Interviewer: How does a small helical protein grip a surface where exposed leucines lie among polar and charged side chains? That is the problem at this site on RimI, the ribosomal protein S18 acetylase from Cystobacterineae.

The target sequence is: MGPTARCQTAGGGALRLECAPMTTPETHPAHAVKIRPATLADAAALTGLGARTFRDTFAADNTPENVEAFLASHYRPELQEAELKDPRNLYLLAELSGAPAGFALLRDGAREQGVQAERPLNLARLYVDRPFLGARVGAALMSRCLEEGRTRRHDVLWLGVWERNARAQAFYSRWGFTEVGEMHFLLGTDLQRDLVLALAL

The starting minibinder is: DLEEWAREEYKKILKRLEKLGEPLLADILEKAYRKARRKYRDALESSSSSSSEAKEAVYKEQFKEFKSIFKHFYERLKDLEAAQ

Folding the sequences together gives this model.
Amino acid sequence: MGPTARCQTAGGGALRLECAPMTTPETHPAHAVKIRPATLADAAALTGLGARTFRDTFAADNTPENVEAFLASHYRPELQEAELKDPRNLYLLAELSGAPAGFALLRDGAREQGVQAERPLNLARLYVDRPFLGARVGAALMSRCLEEGRTRRHDVLWLGVWERNARAQAFYSRWGFTEVGEMHFLLGTDLQRDLVLALAL
Amino acid sequence: DLEEWAREEYKKILKRLEKLGEPLLADILEKAYRKARRKYRDALESSSSSSSEAKEAVYKEQFKEFKSIFKHFYERLKDLEAAQ
Repeated sequence: MGPTARCQTAGGGALRLECAPMTTPETHPAHAVKIRPATLADAAALTGLGARTFRDTFAADNTPENVEAFLASHYRPELQEAELKDPRNLYLLAELSGAPAGFALLRDGAREQGVQAERPLNLARLYVDRPFLGARVGAALMSRCLEEGRTRRHDVLWLGVWERNARAQAFYSRWGFTEVGEMHFLLGTDLQRDLVLALAL
Repeated sequence: DLEEWAREEYKKILKRLEKLGEPLLADILEKAYRKARRKYRDALESSSSSSSEAKEAVYKEQFKEFKSIFKHFYERLKDLEAAQ
């Protein structure tokens, strides 16, 4: 069982799924968001995007020391390269007008206590970059994660979410995730409690 | 003995981190281990006049915390070794 990175959207992914009145075609998020599998060429971009989005999500409620310790141990180009090379991992990159806007990491077969599954799929990371909050990037990433899970015949999609991250919890609840357990998450030297959420596919 | 078990696990993880050339992670491990050990010793002192059931609950809770810390580092080791 590899480390379970927190699955968080920095407020943007959990936001409104309402259809807004007129936007320009170039800025209409649902039509412009492109989601593709990442390749090794994306490793540096994923490292930078991952570190930035994690910091943006957690820095206000955690010490700088613990946040930076986590980043130093999880976001390095060689680690993202290894993750991209592992056939059990699928990185999805969301792009808007050619710019990286968010990403997700799916891990085939990762298990956690409380998750009842024959063929589990772990949503290990889900992040939207701050400039793209409110552009439905989180919803687009989640929809693609569900599609990938169903196409690959997984029976359950599961994730961990910090117990104090109410915004992310609300987002996942709207997608039908339910609480099935809890787990520990080590942020530097701080042992935190995550809820384990699951969705039948 | 919980303290001896935890010390031996700490040493195993530390040795593997040193082999990988990971001094930052070794420092984090030491700090997390010392924090958990201090919490355990403080809990034992607070329960020194308590029943054997109360002392057993302290052991059980602290065992879970050490296990969680070490699980996270074993997971980090697995990822780092795969990245070589």

Designer: It has to cover the greasy patches while accommodating the charges around them. All the structures and effects we discuss come from a computer model, not from measurement. Each variant is compared with the template, the best design up to that point.

Interviewer: What does p.Ala32Arg do, in the binder's second helix?

Designer: Predicted affinity falls sharply. Ala32 only grazes target Thr189, and with arginine the model cannot place the binder with any confidence. There may be no room for a long, charged side chain, though no reliable structure shows that.

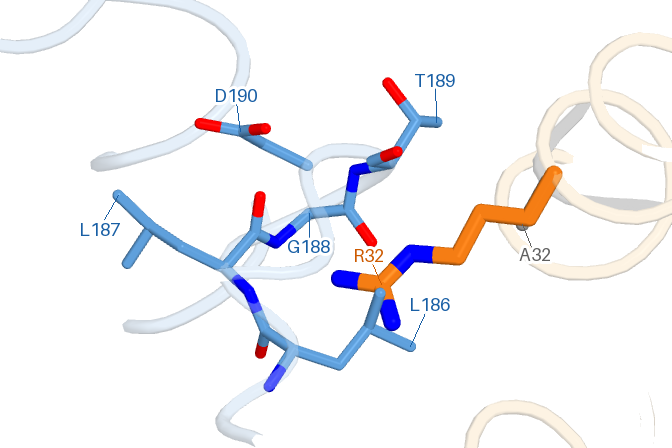
Position 32 in p.Ala32Arg, overlaid on the earlier pose near target Leu186 and Thr189, with the old side chain gray, the new one orange and target residues blue. In every panel, a dashed line is a polar contact in that particular model; the text counts only contacts that most of the models share.

Interviewer: And p.Glu30Arg, in the same helix?

Designer: It ranks lower. Neither side chain keeps a steady hold on the target, yet the binder adopts a different pose. Direct contacts do not explain the loss.

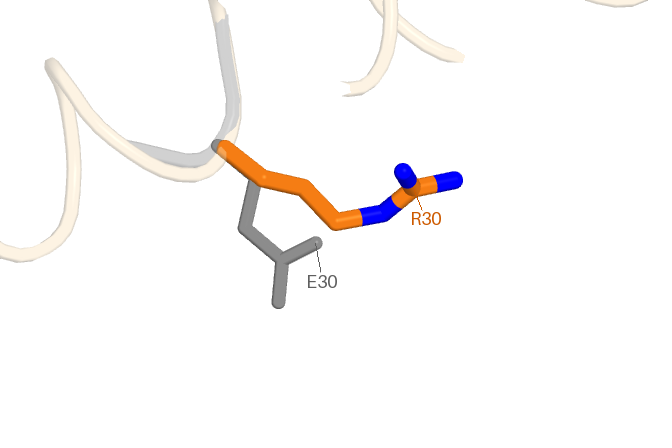
The p.Glu30Arg site, with the old binder overlaid on the new pose and no target residue close enough to draw.

Interviewer: What about p.Asp79Leu, in the third helix?

Designer: Predicted affinity is higher, and this becomes the template. The aspartate hardly reaches target Leu79, whereas the new leucine nestles against target Leu79, Ala82 and Glu83. Binder Ser68 loses touch with target Leu191, but covering a greasy patch and removing an acid near Glu83 probably outweigh that.

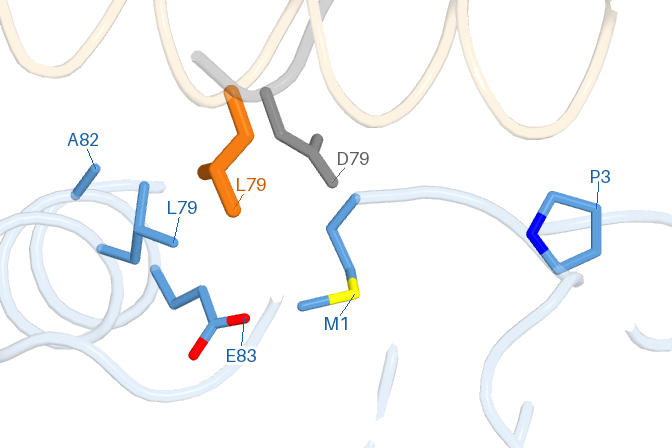
The p.Asp79Leu site with target Leu79, Ala82 and Glu83.

Interviewer: How does p.Ile69Leu compare?

Designer: It ranks about the same, so the template keeps isoleucine. The side chain trades target Leu191 for Leu186. Binder His72 gains packing and a backbone hydrogen bond with target His184, and binder Ala32 settles against target Thr189, without net benefit. Either hydrophobic shape seems to serve.

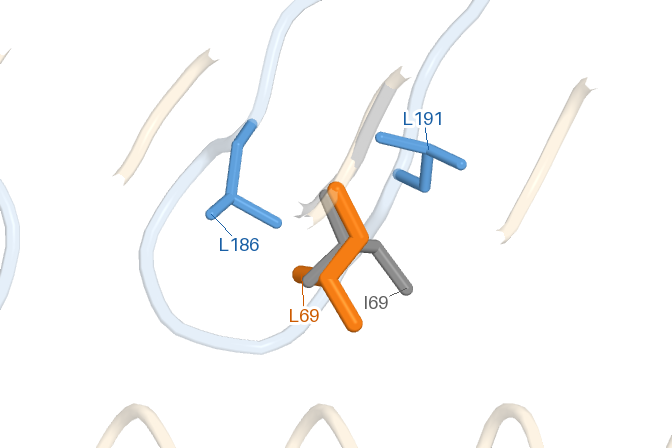
The p.Ile69Leu site with target Leu186 and Leu191.

Interviewer: What happens with p.Leu80Gln?

Designer: The variant is much less likely to bind, by the model. Binder Leu80 rests against target Leu79, and polar glutamine makes no lasting contact. Other links go too, including binder Lys64's salt bridge to target Glu182 and binder Arg76's hydrogen bond to the backbone of target Ser73. The leucine may steady the whole helix on the target.

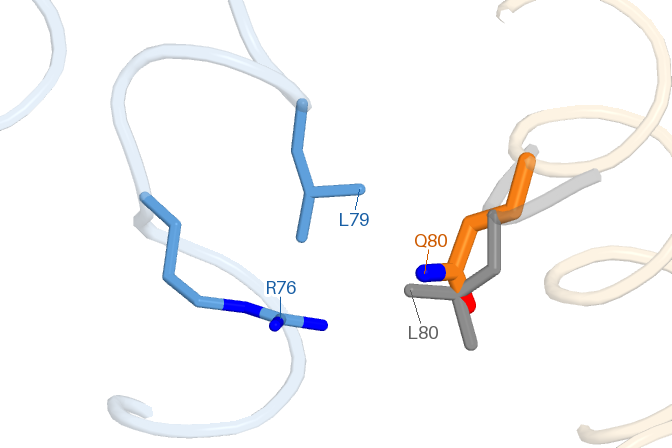
The p.Leu80Gln site with target Arg76 and Leu79.

Interviewer: And p.Leu80Ala at the same position?

Designer: Predicted affinity is lower. Alanine also gives up the contact with target Leu79, and the pose changes. Together these variants suggest that the position needs hydrophobic bulk, so leucine stays.

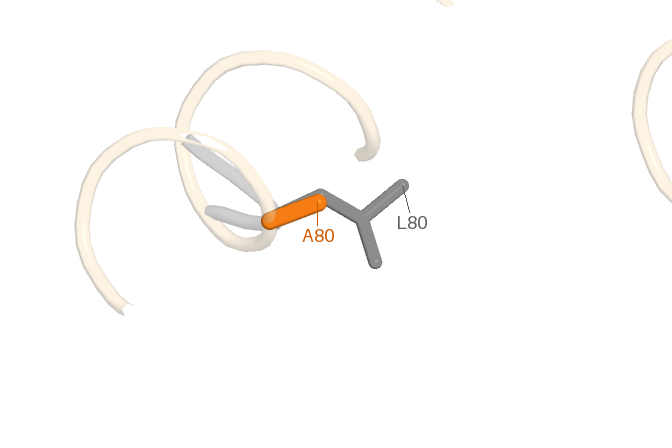
The p.Leu80Ala site, with the old binder overlaid on the new pose and no target residue within drawing range.

Interviewer: Back in the second helix, what does p.Leu25Glu do?

Designer: Predicted affinity rises, and the mutation joins p.Asp79Leu in the template. Leucine lies against target Ser73, which glutamate only brushes. Binder Leu24 now meets that serine and binder Ala32 meets target Leu186, while binder Ile28 and Lys35 release target Gly188 and Thr189. An acid may suit the neighborhood of target Arg76, although no salt bridge from Glu25 appears.

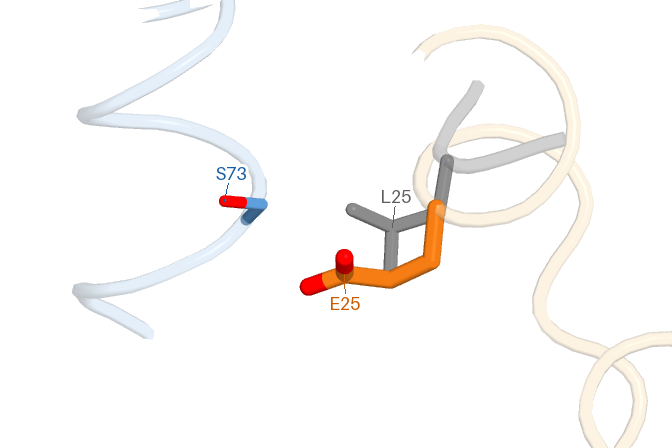
The p.Leu25Glu site with target Ser73.

Interviewer: What comes of p.Lys71Ala, in the third helix?

Designer: Predicted affinity hardly moves, and the template stands. The lysine's salt bridge to target Glu112 disappears, leaving alanine in faint contact with target Met1. That ion pair apparently adds little, as is common when water competes for both charges.

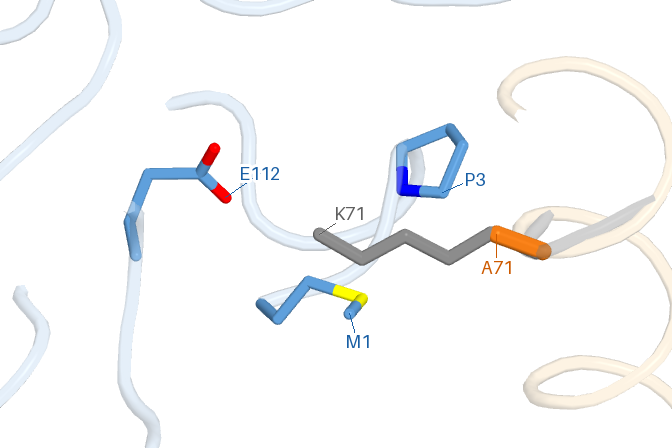
The p.Lys71Ala site with target Met1, Pro3 and Glu112.

Interviewer: How does p.Leu79Arg fare?

Designer: It ranks far lower. The leucine's packing against target Leu79, Ala82 and Glu83 is lost, and the new positive charge sits near target Arg107. Binder Glu75 also leaves target Pro3, though binder Glu25 gains a hydrogen bond to target Ser73. With both aspartate and arginine trailing leucine, this patch appears to prefer a nonpolar partner.

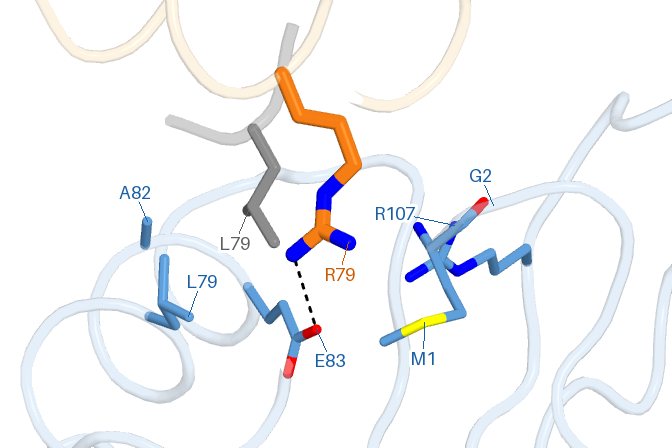
The p.Leu79Arg site with target Leu79, Ala82, Glu83 and Arg107.

Interviewer: What about p.Glu25Thr?

Designer: Predicted affinity drops steeply. Threonine has no stable contact, and the pose shifts, taking binder Leu24 off target Ala72 and Ser73, and binder Lys31 off target Thr189. Glutamate touches so little that its value may lie in its charge, or in supporting a helix better than branched threonine does.

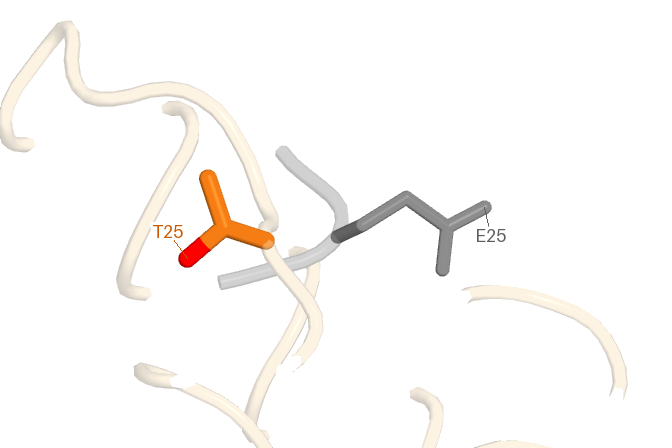
The p.Glu25Thr site, with the old binder overlaid on the new pose and no target residue near enough to show.

Interviewer: And p.Lys71Arg?

Designer: The ranking is essentially unchanged, so lysine stays. Arginine preserves the salt bridge to target Glu112, leans on target Pro3 and hydrogen-bonds to the backbone of target Arg111. As with alanine, changing the contacts here makes little difference.

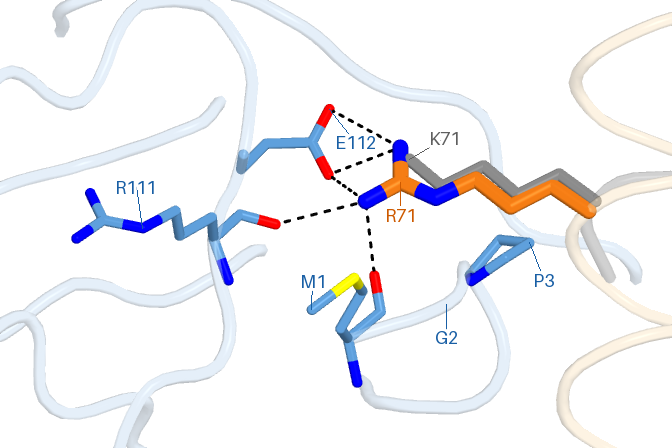
The p.Lys71Arg site with target Pro3, Arg111 and Glu112.

Interviewer: What does the model make of p.Ile28His, in the second helix?

Designer: Predicted affinity is much lower. Isoleucine lightly touches target Ala69, Ser73, Gly188 and Thr189, while histidine presses against Ala69. Binder Lys35 regains its hydrogen bond to the backbone of target Thr189, but binder Leu24 loses target Ala72 and Ser73, and binder Lys64 loses target Glu182. The polar ring may fit poorly between the target's helix and loop.

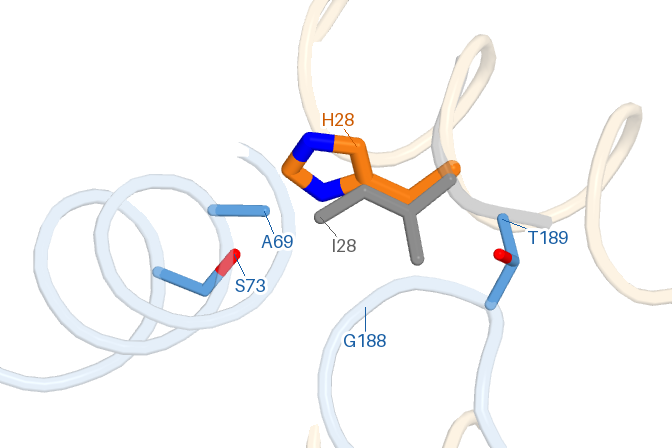
The p.Ile28His site with target Ala69, Ser73, Gly188 and Thr189.

Interviewer: How about p.Glu65Val, in the third helix?

Designer: It ranks level with the template and is not kept. Both side chains lie against target Leu191, so glutamate's carbon stem probably supplies enough nonpolar surface already. Binder Lys35 gains the backbone bond to target Thr189, while binder Lys64 slips off target His184.

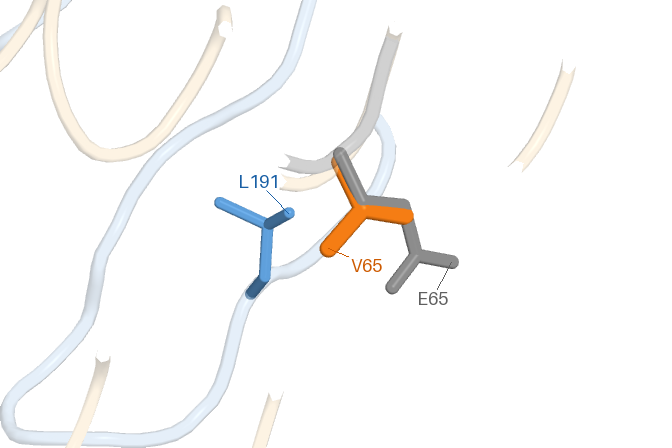
The p.Glu65Val site with target Leu191.

Interviewer: What follows from p.Arg76Ile in the binder?

Designer: By the model, it is about as likely to bind, and arginine stays. Isoleucine forfeits the hydrogen bonds to target His74 and the backbone of target Ser73, but still rests against His74. Nearby, binder Glu25 takes over from Leu24 at target Ser73. The packing may matter more than the arginine's hydrogen bonds, or the rearrangement may compensate.

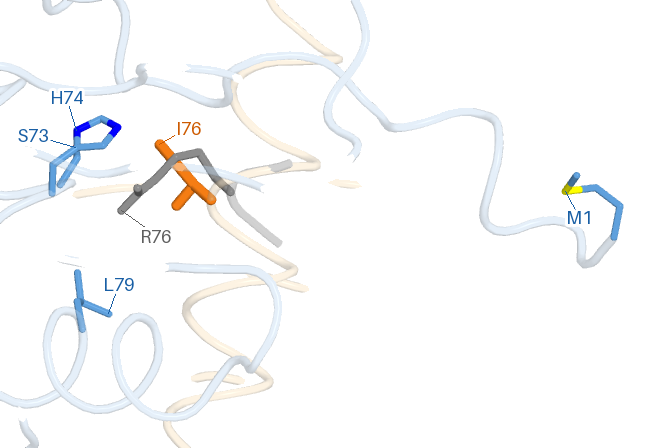
The p.Arg76Ile site with target Ser73, His74 and Leu79.

Interviewer: And p.Glu25Lys?

Designer: This variant ranks far below the template. Lysine makes firmer contact with target Ser73 than glutamate does, but brings a positive charge close to target Arg76. Binder Leu24 and Lys31 lose their packing, and gains at binder Ile28, Lys35 and Ile69 do not make up for it. Repulsion is a plausible cause.

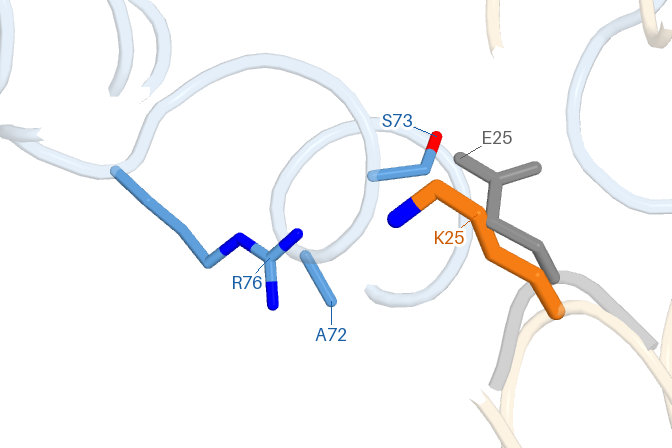
The p.Glu25Lys site with target Ala72, Ser73 and Arg76.

Interviewer: What does p.Glu22Pro do, in the loop before the second helix?

Designer: Predicted affinity holds steady, and the template is unchanged. Proline abandons the salt bridge to target Arg76 and finds no regular partner, while binder Lys35 picks up the backbone of target Thr189. The bridge looks dispensable, at least with Glu25 present.

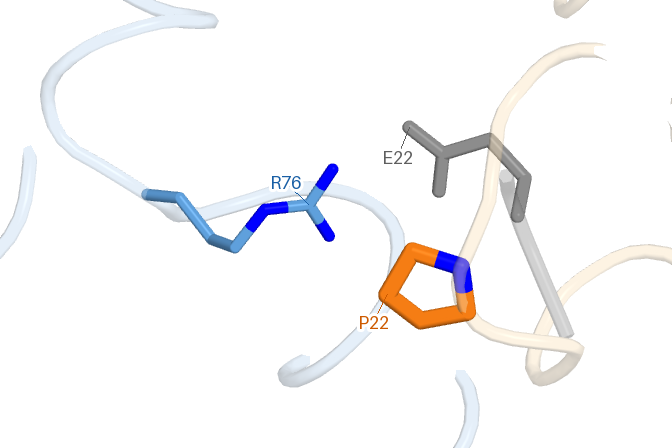
The p.Glu22Pro site with target Arg76.

Interviewer: What about p.Ser68Ala, in the third helix?

Designer: There is no real change in rank, so serine remains. Alanine loses the hydrogen bond to target His184 but still fits against His184 and Leu191, although binder Lys64 parts from that histidine. A small side chain seems sufficient, with or without the hydroxyl.

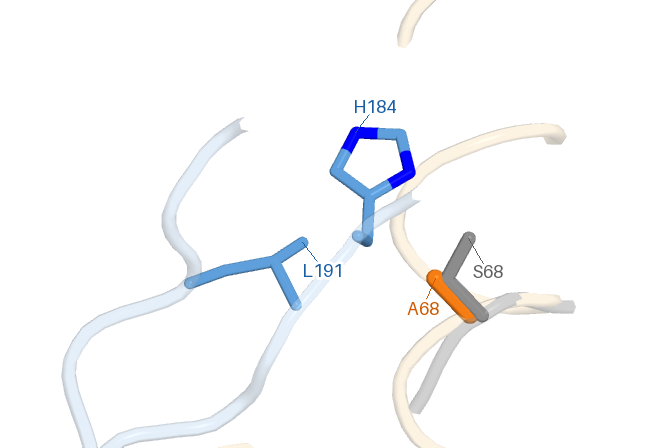
The p.Ser68Ala site with target His184 and Leu191.

Interviewer: And p.Glu25Arg?

Designer: Predicted affinity falls a long way. Unlike glutamate, arginine lies firmly against target Ser73 and hydrogen-bonds to the backbone of target Ala72 and Ser73. But it approaches target Arg76, binder Arg76 ends up near target Arg125, and binder Leu24 leaves target Ser73. As with lysine, like charges probably cost more than the added contacts return.

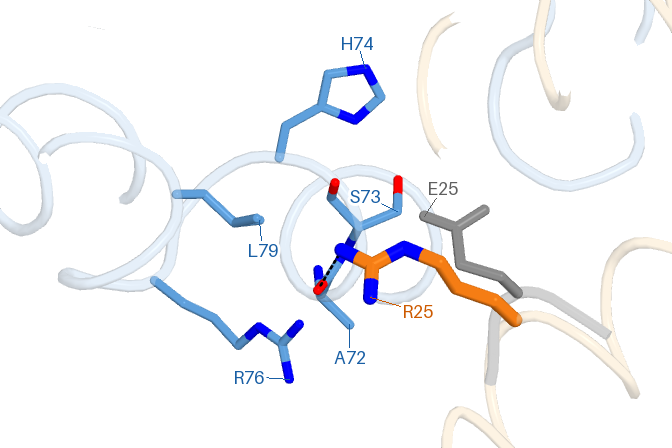
The p.Glu25Arg site with target Ala72, Ser73 and Arg76.

Interviewer: Which design comes out best overall?

Designer: The one carrying p.Leu25Glu and p.Asp79Leu. It ranks far higher than the start, and its predicted interface is confident.

Its sequence is: DLEEWAREEYKKILKRLEKLGEPLEADILEKAYRKARRKYRDALESSSSSSSEAKEAVYKEQFKEFKSIFKHFYERLKLLEAAQ

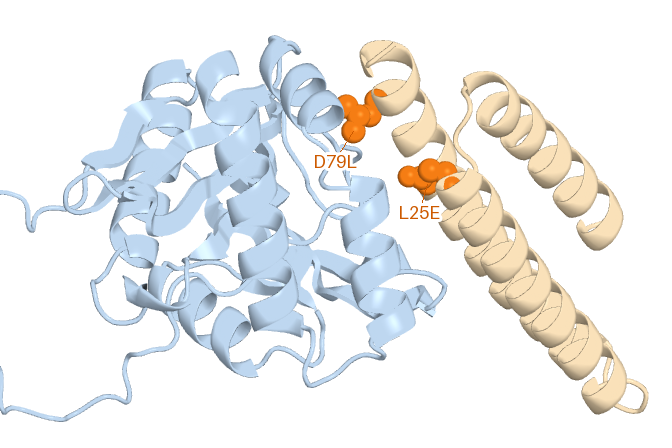
The whole final complex, with the target pale blue, the binder pale orange and the side chains from p.Leu25Glu and p.Asp79Leu as orange spheres.

Interviewer: So what does this target want from a binder?

Designer: The predictions favor leucine at binder positions 79 and 80, by the target helix bearing Leu79 and Ala82. At binder position 25, near target Arg76, they favor glutamate over leucine, threonine or a positive side chain. They also prefer small alanine at 32 and nonpolar isoleucine at 28.

The rest of the modelled interface rests on binder Leu24 against target Ala72 and Ser73, and on binder Ile69, His72 and Phe73 over target Leu186 and Leu191. Of these, only 69 is varied, and it accepts leucine too. Binder positions 22, 65, 68, 71 and 76 tolerate losing a charge or hydrogen bond, taken singly.

The changes to avoid, by the model, are positive charge at 25 or 79, arginine at 30 or 32, histidine at 28, and a small or polar residue at 80. Covering the target's greasy patches and respecting its arginines appear to count for more than adding hydrogen bonds.